# Side-chain replacements in a nanobody against a YCII-related domain-containing protein

Target, a YCII-related domain-containing protein: MAQTKYLLSVYGVEGAPAPTAEQMQEAFAAVDAFNRQLQEKGAWVFAGGLCPPDTATVVSVSEAQVMTTDGPFAESREHLGGFWVIQAADLDEALEWSRQASVACANPVEVRPFQSDV

Starting nanobody, numbered sequentially: DVQLVESGGGLVQPGGSLRLSCAASGFTSSINAMGWFRQAPGKEREFIGAINWRDGSTFYAVSVKGRFTISRDNSKNTLYLQMNSLRPEDTAVYYCAADPGSYGGFYSFDYWGQGTLVTVSS

Structure prediction before any mutation:
């Protein structure tokens, strides 16, 4: 039985209001419950939250010279804030998981399949 | 290495009090939130409450509200759980958890301690 991996992404927007304590309470509890469901159903691969984009560093090499640049790669007001990597039989199953993820974190969730079996 | 170490668990009589500590070390960035979970034998893990590490605001599950108090010491990266009016149903392994910093509303605890046992019994 082949499973395909999907990336479920949550983006933050620069300057968005900080969540209230009630919103944080609801999100922490709901996300924990959702993560446990993923694990119980064998759909869990990995998940994590990311630090703010001003902690990022871009590393590149040109003509054997390593260069580093502070800040995120993209000049955007929206940056990846966290993600899940899940396994699902098909896109329909991944979309159902993603609906549950979006409800749990109270944010839109972007769903992208991984190329072939990775 | 990120480590969360709980301490302070033990045996206590119903109606009693107990204070748990969780020392956090090894973080390369600031901590966004820390919280407490518990798991009784044969039951699913239950969220108890958390503290926003930046502003100190706290929030609690209904089952413990009014009885448990979460506090922190930012200078020592230490989280506390004061448990009062303990009941036999509070018997569980209590886990400390940390969210090292999520951007954009992804609130997930990535780091977990090994747990400390609290037994509430006559």

Nothing was measured in the laboratory; all structures and effects on binding are computed predictions.

## 1. Gly104Asn

Gly104, in the nanobody's CDR3 loop, became asparagine. The glycine had no assignable partners, since the starting design could not be placed reliably on the target. The mutant ranked worse and was set aside. It too lacked a dependable pose, so contacts could not explain the result.

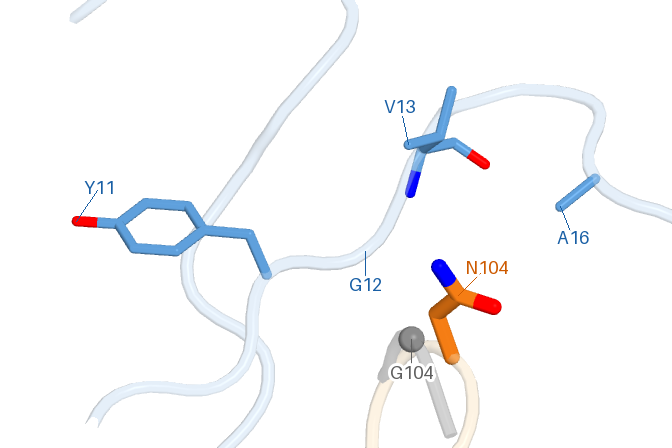
Gly104Asn near target Tyr11, Gly12, Val13 and Ala16, with the old side chain gray, the new one orange and target residues blue. These views use one predicted model apiece and draw its polar contacts as dashes; the text counts only contacts that most of the models share.

## 2. Pro100Ala

Alanine replaced CDR3 Pro100, whose partners were likewise unknown. The calculation favored this mutant, and it became the working design. A pose could now be assigned, although Ala100 only grazed target Cys51. Removing proline's backbone constraint may have let the loop adopt a better-fitting shape.

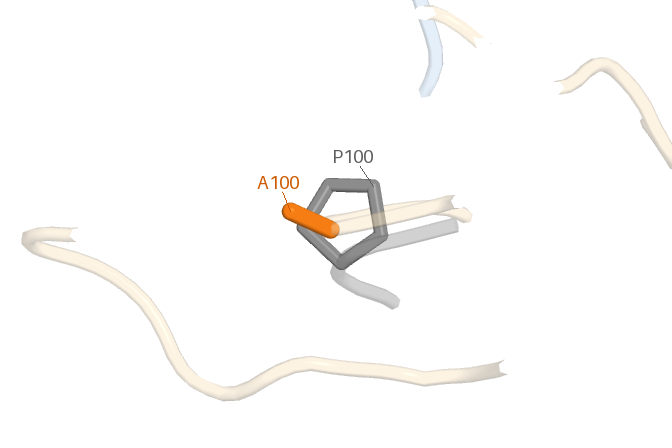
Pro100Ala, with no target residue near enough to be drawn.

## 3. Phe106Ala/Tyr107Phe/Phe109Arg

Three CDR3 aromatics were replaced together. Phe106 had rested on target Gly48, Gly49, Gly82, Phe83 and Trp84, Tyr107 on target Pro19, Ala27, Phe28 and Cys105, and Phe109 on target Phe28. The mutant ranked far lower and was discarded. No reliable pose remained, plausibly because a largely nonpolar interface lost rings and acquired a charge, though no single replacement could be blamed.

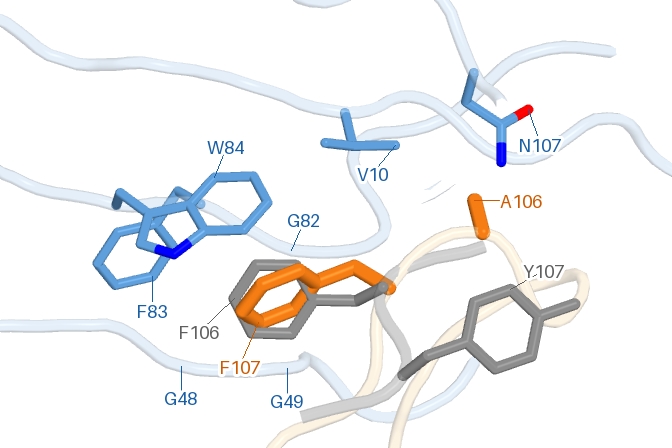
Phe106Ala and Tyr107Phe near target Gly48, Gly49, Phe83 and Trp84.

## 4. Gly105Trp

CDR3 Gly105, whose backbone hydrogen-bonded to target Asn107, became tryptophan. The modelled interaction became much weaker, and glycine stayed. The nanobody could no longer be placed with confidence; perhaps the bulky indole did not fit this part of the loop.

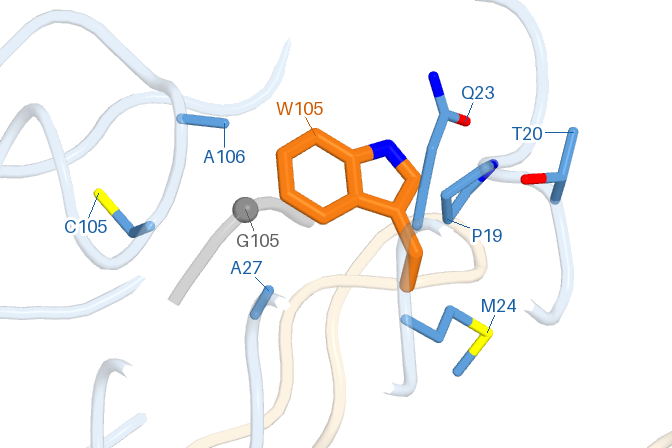
Gly105Trp overlaid on the earlier pose, near target Pro19, Gln23, Met24 and Cys105.

## 5. Ser108Leu

Leucine replaced CDR3 Ser108, a hydrogen-bond partner of target Asn35. This mutant ranked lower and was dropped. Its pose was uncertain, but a larger, nonpolar side chain may have suited the serine's site poorly.

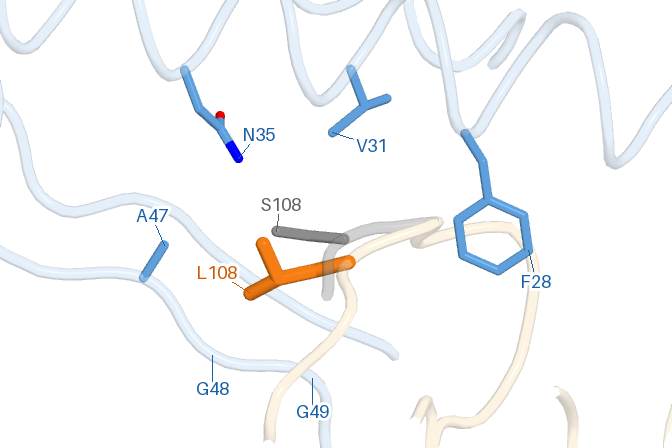
Ser108Leu near target Phe28, Val31 and Asn35.

## 6. Tyr107Leu

Nanobody Tyr107, which lay against target Pro19, Ala27, Phe28 and Cys105, became leucine. The calculation strongly disfavored the change, and tyrosine was retained. The loss of a dependable pose suggested that hydrophobicity alone could not substitute for the ring's reach and flat face.

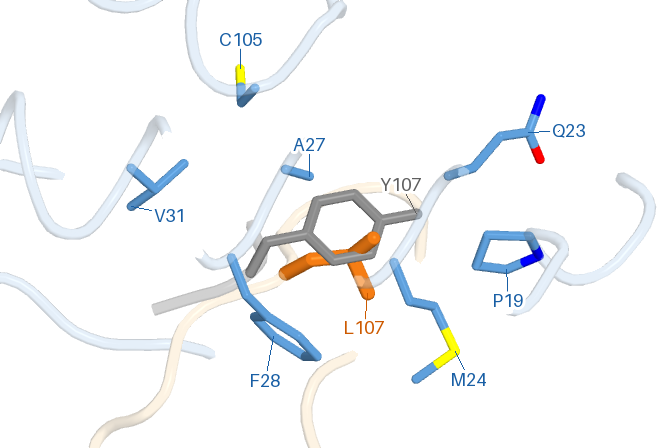
Tyr107Leu near target Pro19, Ala27, Phe28 and Cys105.

## 7. Asp99Arg/Ser102Gly/Phe106Ala

Of these CDR3 residues, Asp99 had brushed target Phe28, and Ser102 target Gly49, Leu50 and Gly81, while Phe106 covered the target strands around Gly48 and Trp84. The mutant ranked far worse and was rejected. It had no trustworthy pose. Its sharing Phe106Ala with mutant 3 cast suspicion on the missing ring, although that replacement was never tested alone.

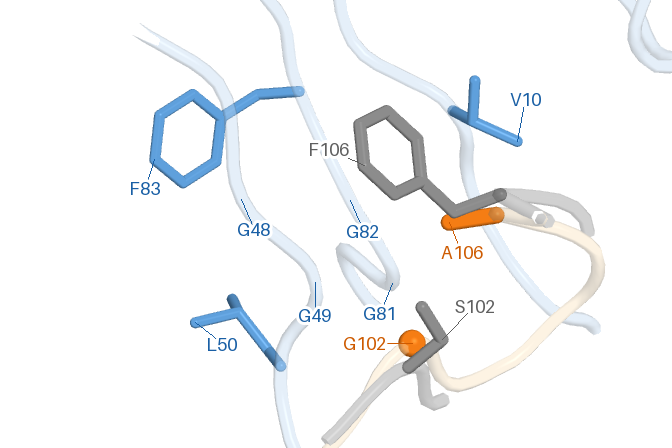
Phe106Ala and Ser102Gly near target Gly48, Gly49, Leu50 and Gly81.

## 8. Asp110Leu

CDR3 Asp110, hydrogen-bonded to the backbone of target Gly49, became leucine. The modelled interaction grew stronger, and Leu110 joined Ala100 in the working design. The leucine settled against target Trp44, Ala47 and Gly48, a patch that probably rewarded nonpolar burial more than a hydrogen bond. Elsewhere, nanobody Trp112 reached target Asp32, while nanobody Tyr107 left target Cys105.

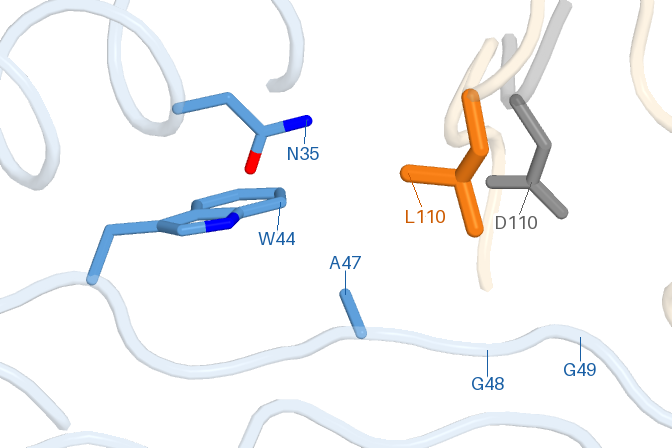
Asp110Leu near target Trp44, Ala47, Gly48 and Gly49.

## 9. Ser108Gln

Nanobody Ser108, bonded to target Asn35, was lengthened to glutamine. The mutant ranked far lower and was not kept. Gln108 preserved the hydrogen bond and added packing against target Val31 and Trp84, but nanobody Tyr103 lost its backbone bond to target Gly81, and nanobody Trp112 left target Asp32. The longer side chain may have displaced the loop.

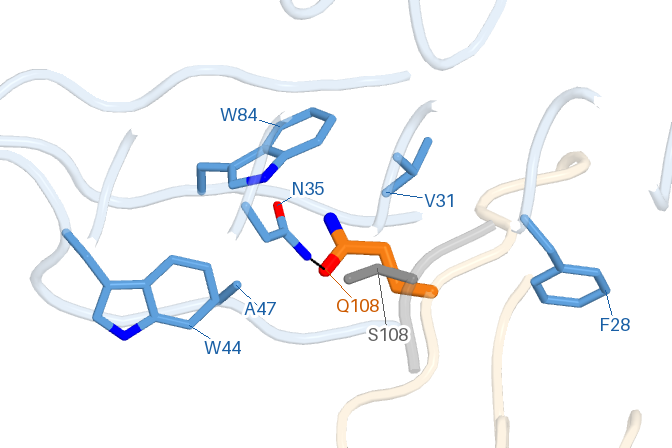
Ser108Gln near target Val31, Asn35 and Trp84.

## 10. Leu110Ser

Serine replaced nanobody Leu110, which had covered target Trp44, Ala47 and Gly48. The change was expected to hurt binding, so leucine remained. Ser110 recovered the bond to the target's Gly49 backbone, while framework Arg45 lost target Arg36 and framework Phe47 lost target Gln25 and Phe28. Again, a polar bond seemed a poor exchange for nonpolar packing.

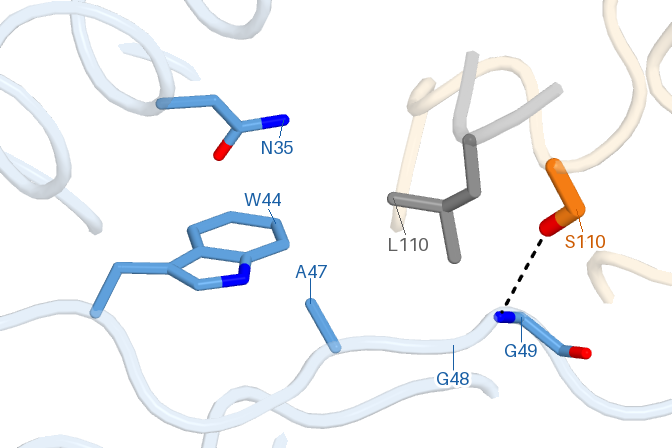
Leu110Ser near target Trp44, Ala47, Gly48 and Gly49.

## 11. Ser108Val

Valine took the place of nanobody Ser108, the partner of target Asn35. This mutant ranked worse and was set aside. Val108 met target Val31 but offered no side-chain hydrogen bond. As in mutant 9, nanobody Tyr103 lost its bond to target Gly81, suggesting that added bulk disturbed the loop in this background.

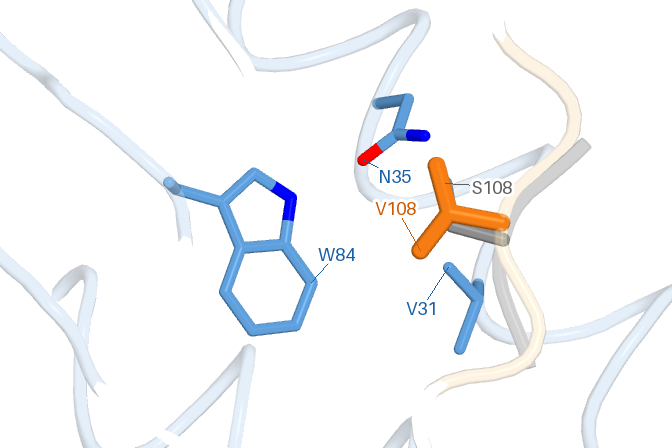
Ser108Val near target Val31, Asn35 and Trp84.

## 12. Asp99Ser/Ser102Gly/Gly105Tyr

This mutant altered nanobody Asp99 and Ser102, both only lightly engaged, and Gly105, backbone-bonded to target Asn107. It was disfavored and not carried forward. Ser99 touched target Phe28, Gly102 formed a backbone bond with target Leu50, and Tyr105 met target Ala16 and Asn107. However, nanobody Phe47 left target Phe28 and Ala29, and nanobody Gly101 lost its backbone bond to target Cys51. These losses may have outweighed the gains.

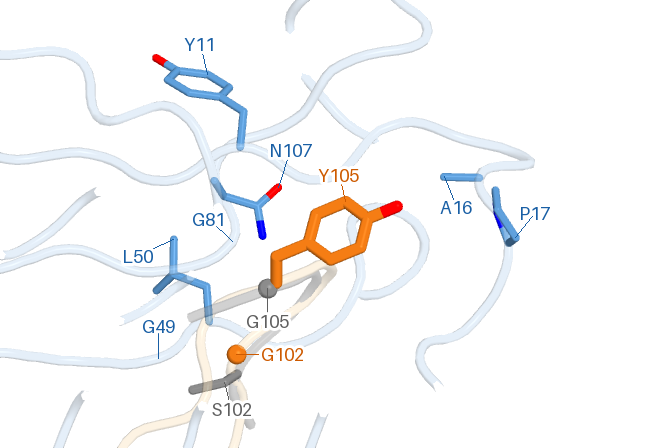
Gly105Tyr and Ser102Gly near target Ala16, Leu50 and Asn107.

## 13. Asp99Arg/Gly105Leu/Phe106His

These replacements involved nanobody Asp99 beside target Phe28, Gly105 at target Asn107, and Phe106 on the target strands. The mutant ranked lower, leaving the working design unchanged. Arg99 lay against target Phe28, and Leu105 against target Pro19 and Asn107. His106 kept most of the ring's contacts and bonded to the target's Phe83 backbone. Yet the loop lost backbone bonds to target Cys51 and Gly81, a possible cause that could not be traced to one replacement.

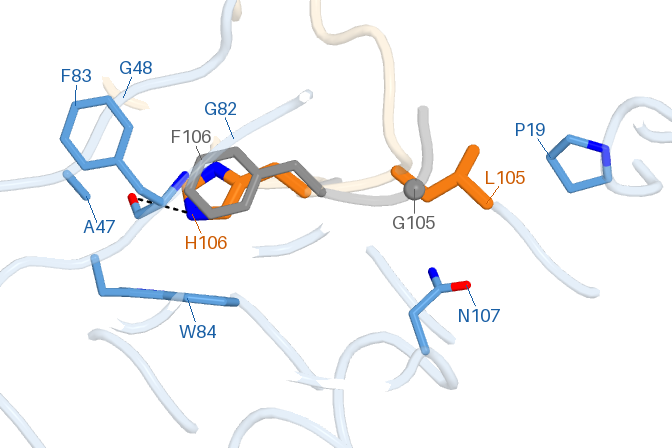
Phe106His and Gly105Leu near target Pro19, Phe83, Trp84 and Asn107.

## 14. Tyr103Ile

Isoleucine replaced CDR3 Tyr103, which had contacted target Gly12, Pro52, Pro53, His79 and Gly81 and paired its backbone with target Leu50 and Gly81. The modelled interaction weakened sharply, and tyrosine was kept. No reliable pose survived, consistent with the ring anchoring the loop for backbone pairing.

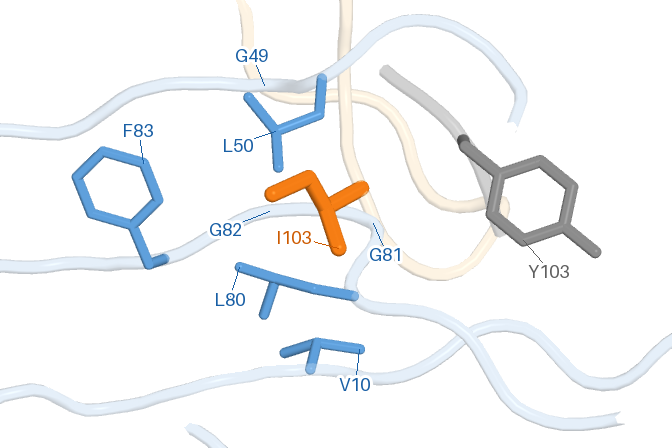
Tyr103Ile overlaid on the earlier pose, near target Leu50, Leu80 and Gly81.

## 15. Phe59Tyr

CDR2 Phe59, lying along target helix residues Ala21, Met24, Gln25 and Phe28, became tyrosine. The ranking was essentially unchanged, and phenylalanine stayed. Tyr59 kept the same partners, so the hydroxyl apparently added little. CDR3 lost its backbone bonds to target Cys51 and Gly81 here too, a caution against explaining earlier outcomes by those bonds alone.

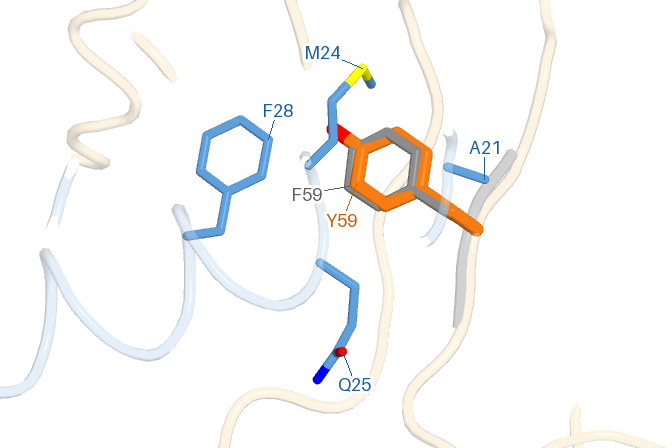
Phe59Tyr near target Ala21, Met24, Gln25 and Phe28.

## 16. Asn52Leu/Gly105Tyr/Ser108Gln

CDR2 Asn52, which had no persistent partner, was replaced along with CDR3 Gly105 and Ser108, bonded respectively to target Asn107 and Asn35. The mutant ranked higher, and all three replacements entered the working design.

Leu52 met target Met24. Tyr105 lay across target Pro17, Ala18 and Pro19 while keeping its backbone bond, and Gln108 only skimmed target Val31, Asn35 and nearby strands. Nanobody Phe106 exchanged target Gly48 for Val31 and Cys105, and nanobody Ala50 gained target Phe28. Added nonpolar packing plausibly helped, but credit could not be divided: Gln108 alone and Tyr105 in another combination had appeared in lower-ranking mutants, and Leu52 was never isolated.

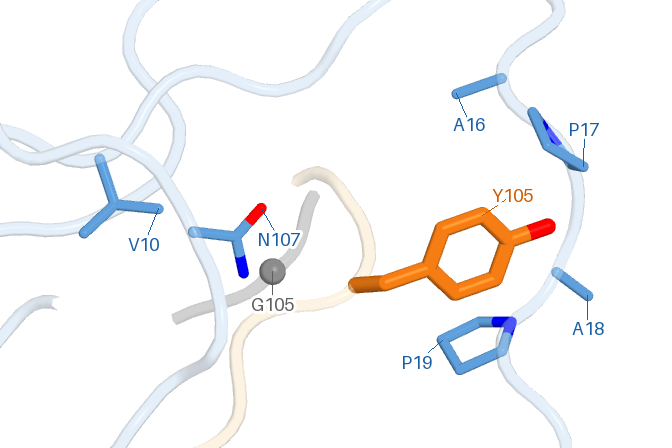
Gly105Tyr near target Pro17, Ala18, Pro19 and Asn107.

## 17. Tyr103Arg/Phe109Met/Leu110Asp

Before these CDR3 replacements, Tyr103 had occupied the site around target Pro52, His79 and Gly81, Phe109 had touched target Phe28, and Leu110 target Trp44 and Ala47. The mutant ranked far worse and was discarded. Met109 still reached Phe28, but Arg103 found no steady partner and Asp110 merely grazed target Gly48 and Gly49. Placing charges at two packing sites was the likely cost.

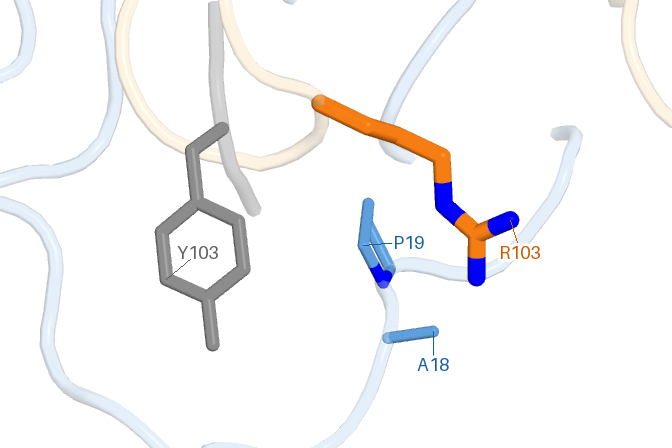
Tyr103Arg near target Ala18 and Pro19, with the earlier nanobody overlaid on the new pose.

## 18. Leu110Asp

Nanobody Leu110, resting on target Trp44 and Ala47, was returned to aspartate on its own. The calculation disfavored the reversion, so leucine stayed. Asp110 touched target Gly48 and bonded to the Gly49 backbone, but framework Phe37, Arg45 and Phe47 lost packing against target Asp32, Arg36 and Phe28, respectively. Leucine may therefore also have helped seat the framework. The milder penalty suggested that the other replacements in mutant 17 had added to its decline.

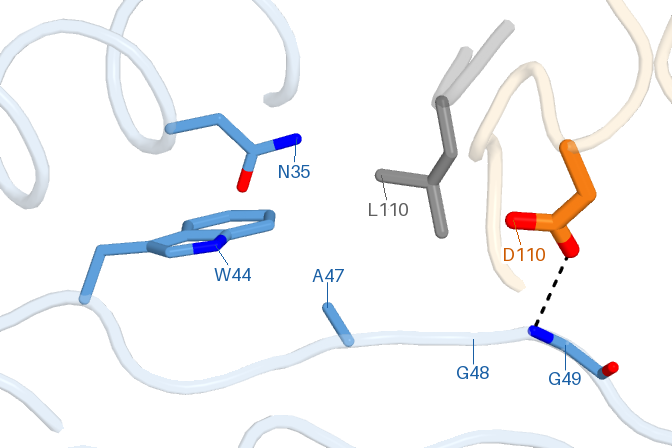
Leu110Asp near target Trp44, Ala47, Gly48 and Gly49.

## 19. Ser29Trp

CDR1 Ser29, without a lasting target contact, became tryptophan. The mutant ranked about the same and was not adopted. Trp29 found no stable partner either, probably because it lay outside the interface.

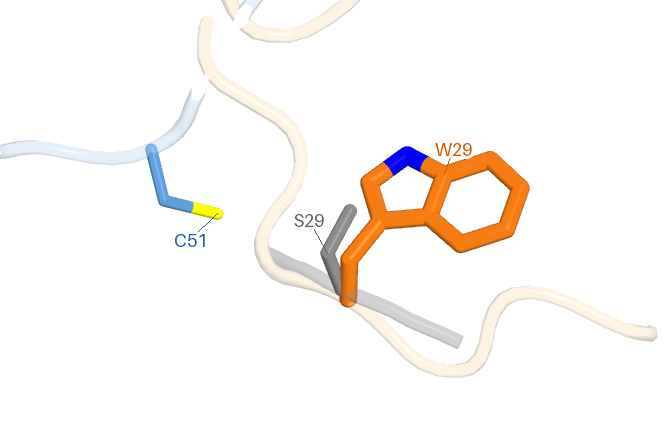
Ser29Trp near target Cys51.

## The final design and the target's preferences

The best design was mutant 16, which carried Asn52Leu/Pro100Ala/Gly105Tyr/Ser108Gln/Asp110Leu. It ranked far above the start and had a confidently predicted interface.

Final sequence: DVQLVESGGGLVQPGGSLRLSCAASGFTSSINAMGWFRQAPGKEREFIGAILWRDGSTFYAVSVKGRFTISRDNSKNTLYLQMNSLRPEDTAVYYCAADAGSYGYFYQFLYWGQGTLVTVSS

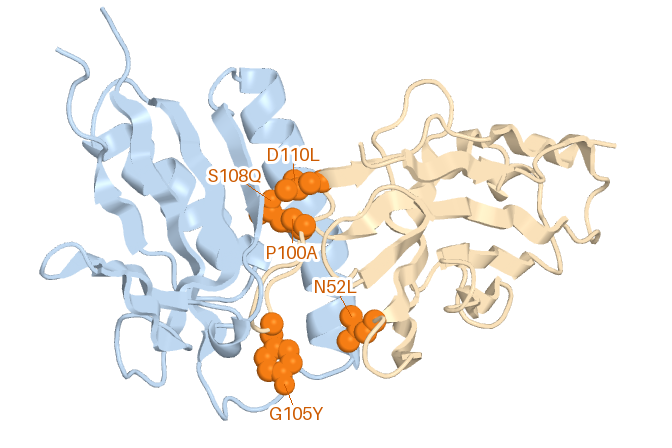
The final complex, with the target pale blue, the nanobody pale orange and side chains that differ from the start as orange spheres.

The predictions favored an aromatic CDR3: Tyr103 beside target Pro52, Pro53 and His79, Phe106 against target Val31 and Trp84, and Tyr107 and Phe109 around target Phe28. Nanobody Phe47, Leu52 and Phe59 extended the nonpolar cover along that helix, while framework Glu44 and Arg45 formed salt bridges with target Arg36 and Asp32, respectively.

Single replacements supported alanine over proline at nanobody position 100, and leucine over aspartate or serine at 110, facing target Trp44 and Ala47. Leu52, Tyr105 and Gln108 were favored only as a set. The calculation disfavored every mutant that removed the ring at nanobody position 103, 106 or 107, as well as tryptophan at 105 and each enlargement of Ser108 made alone.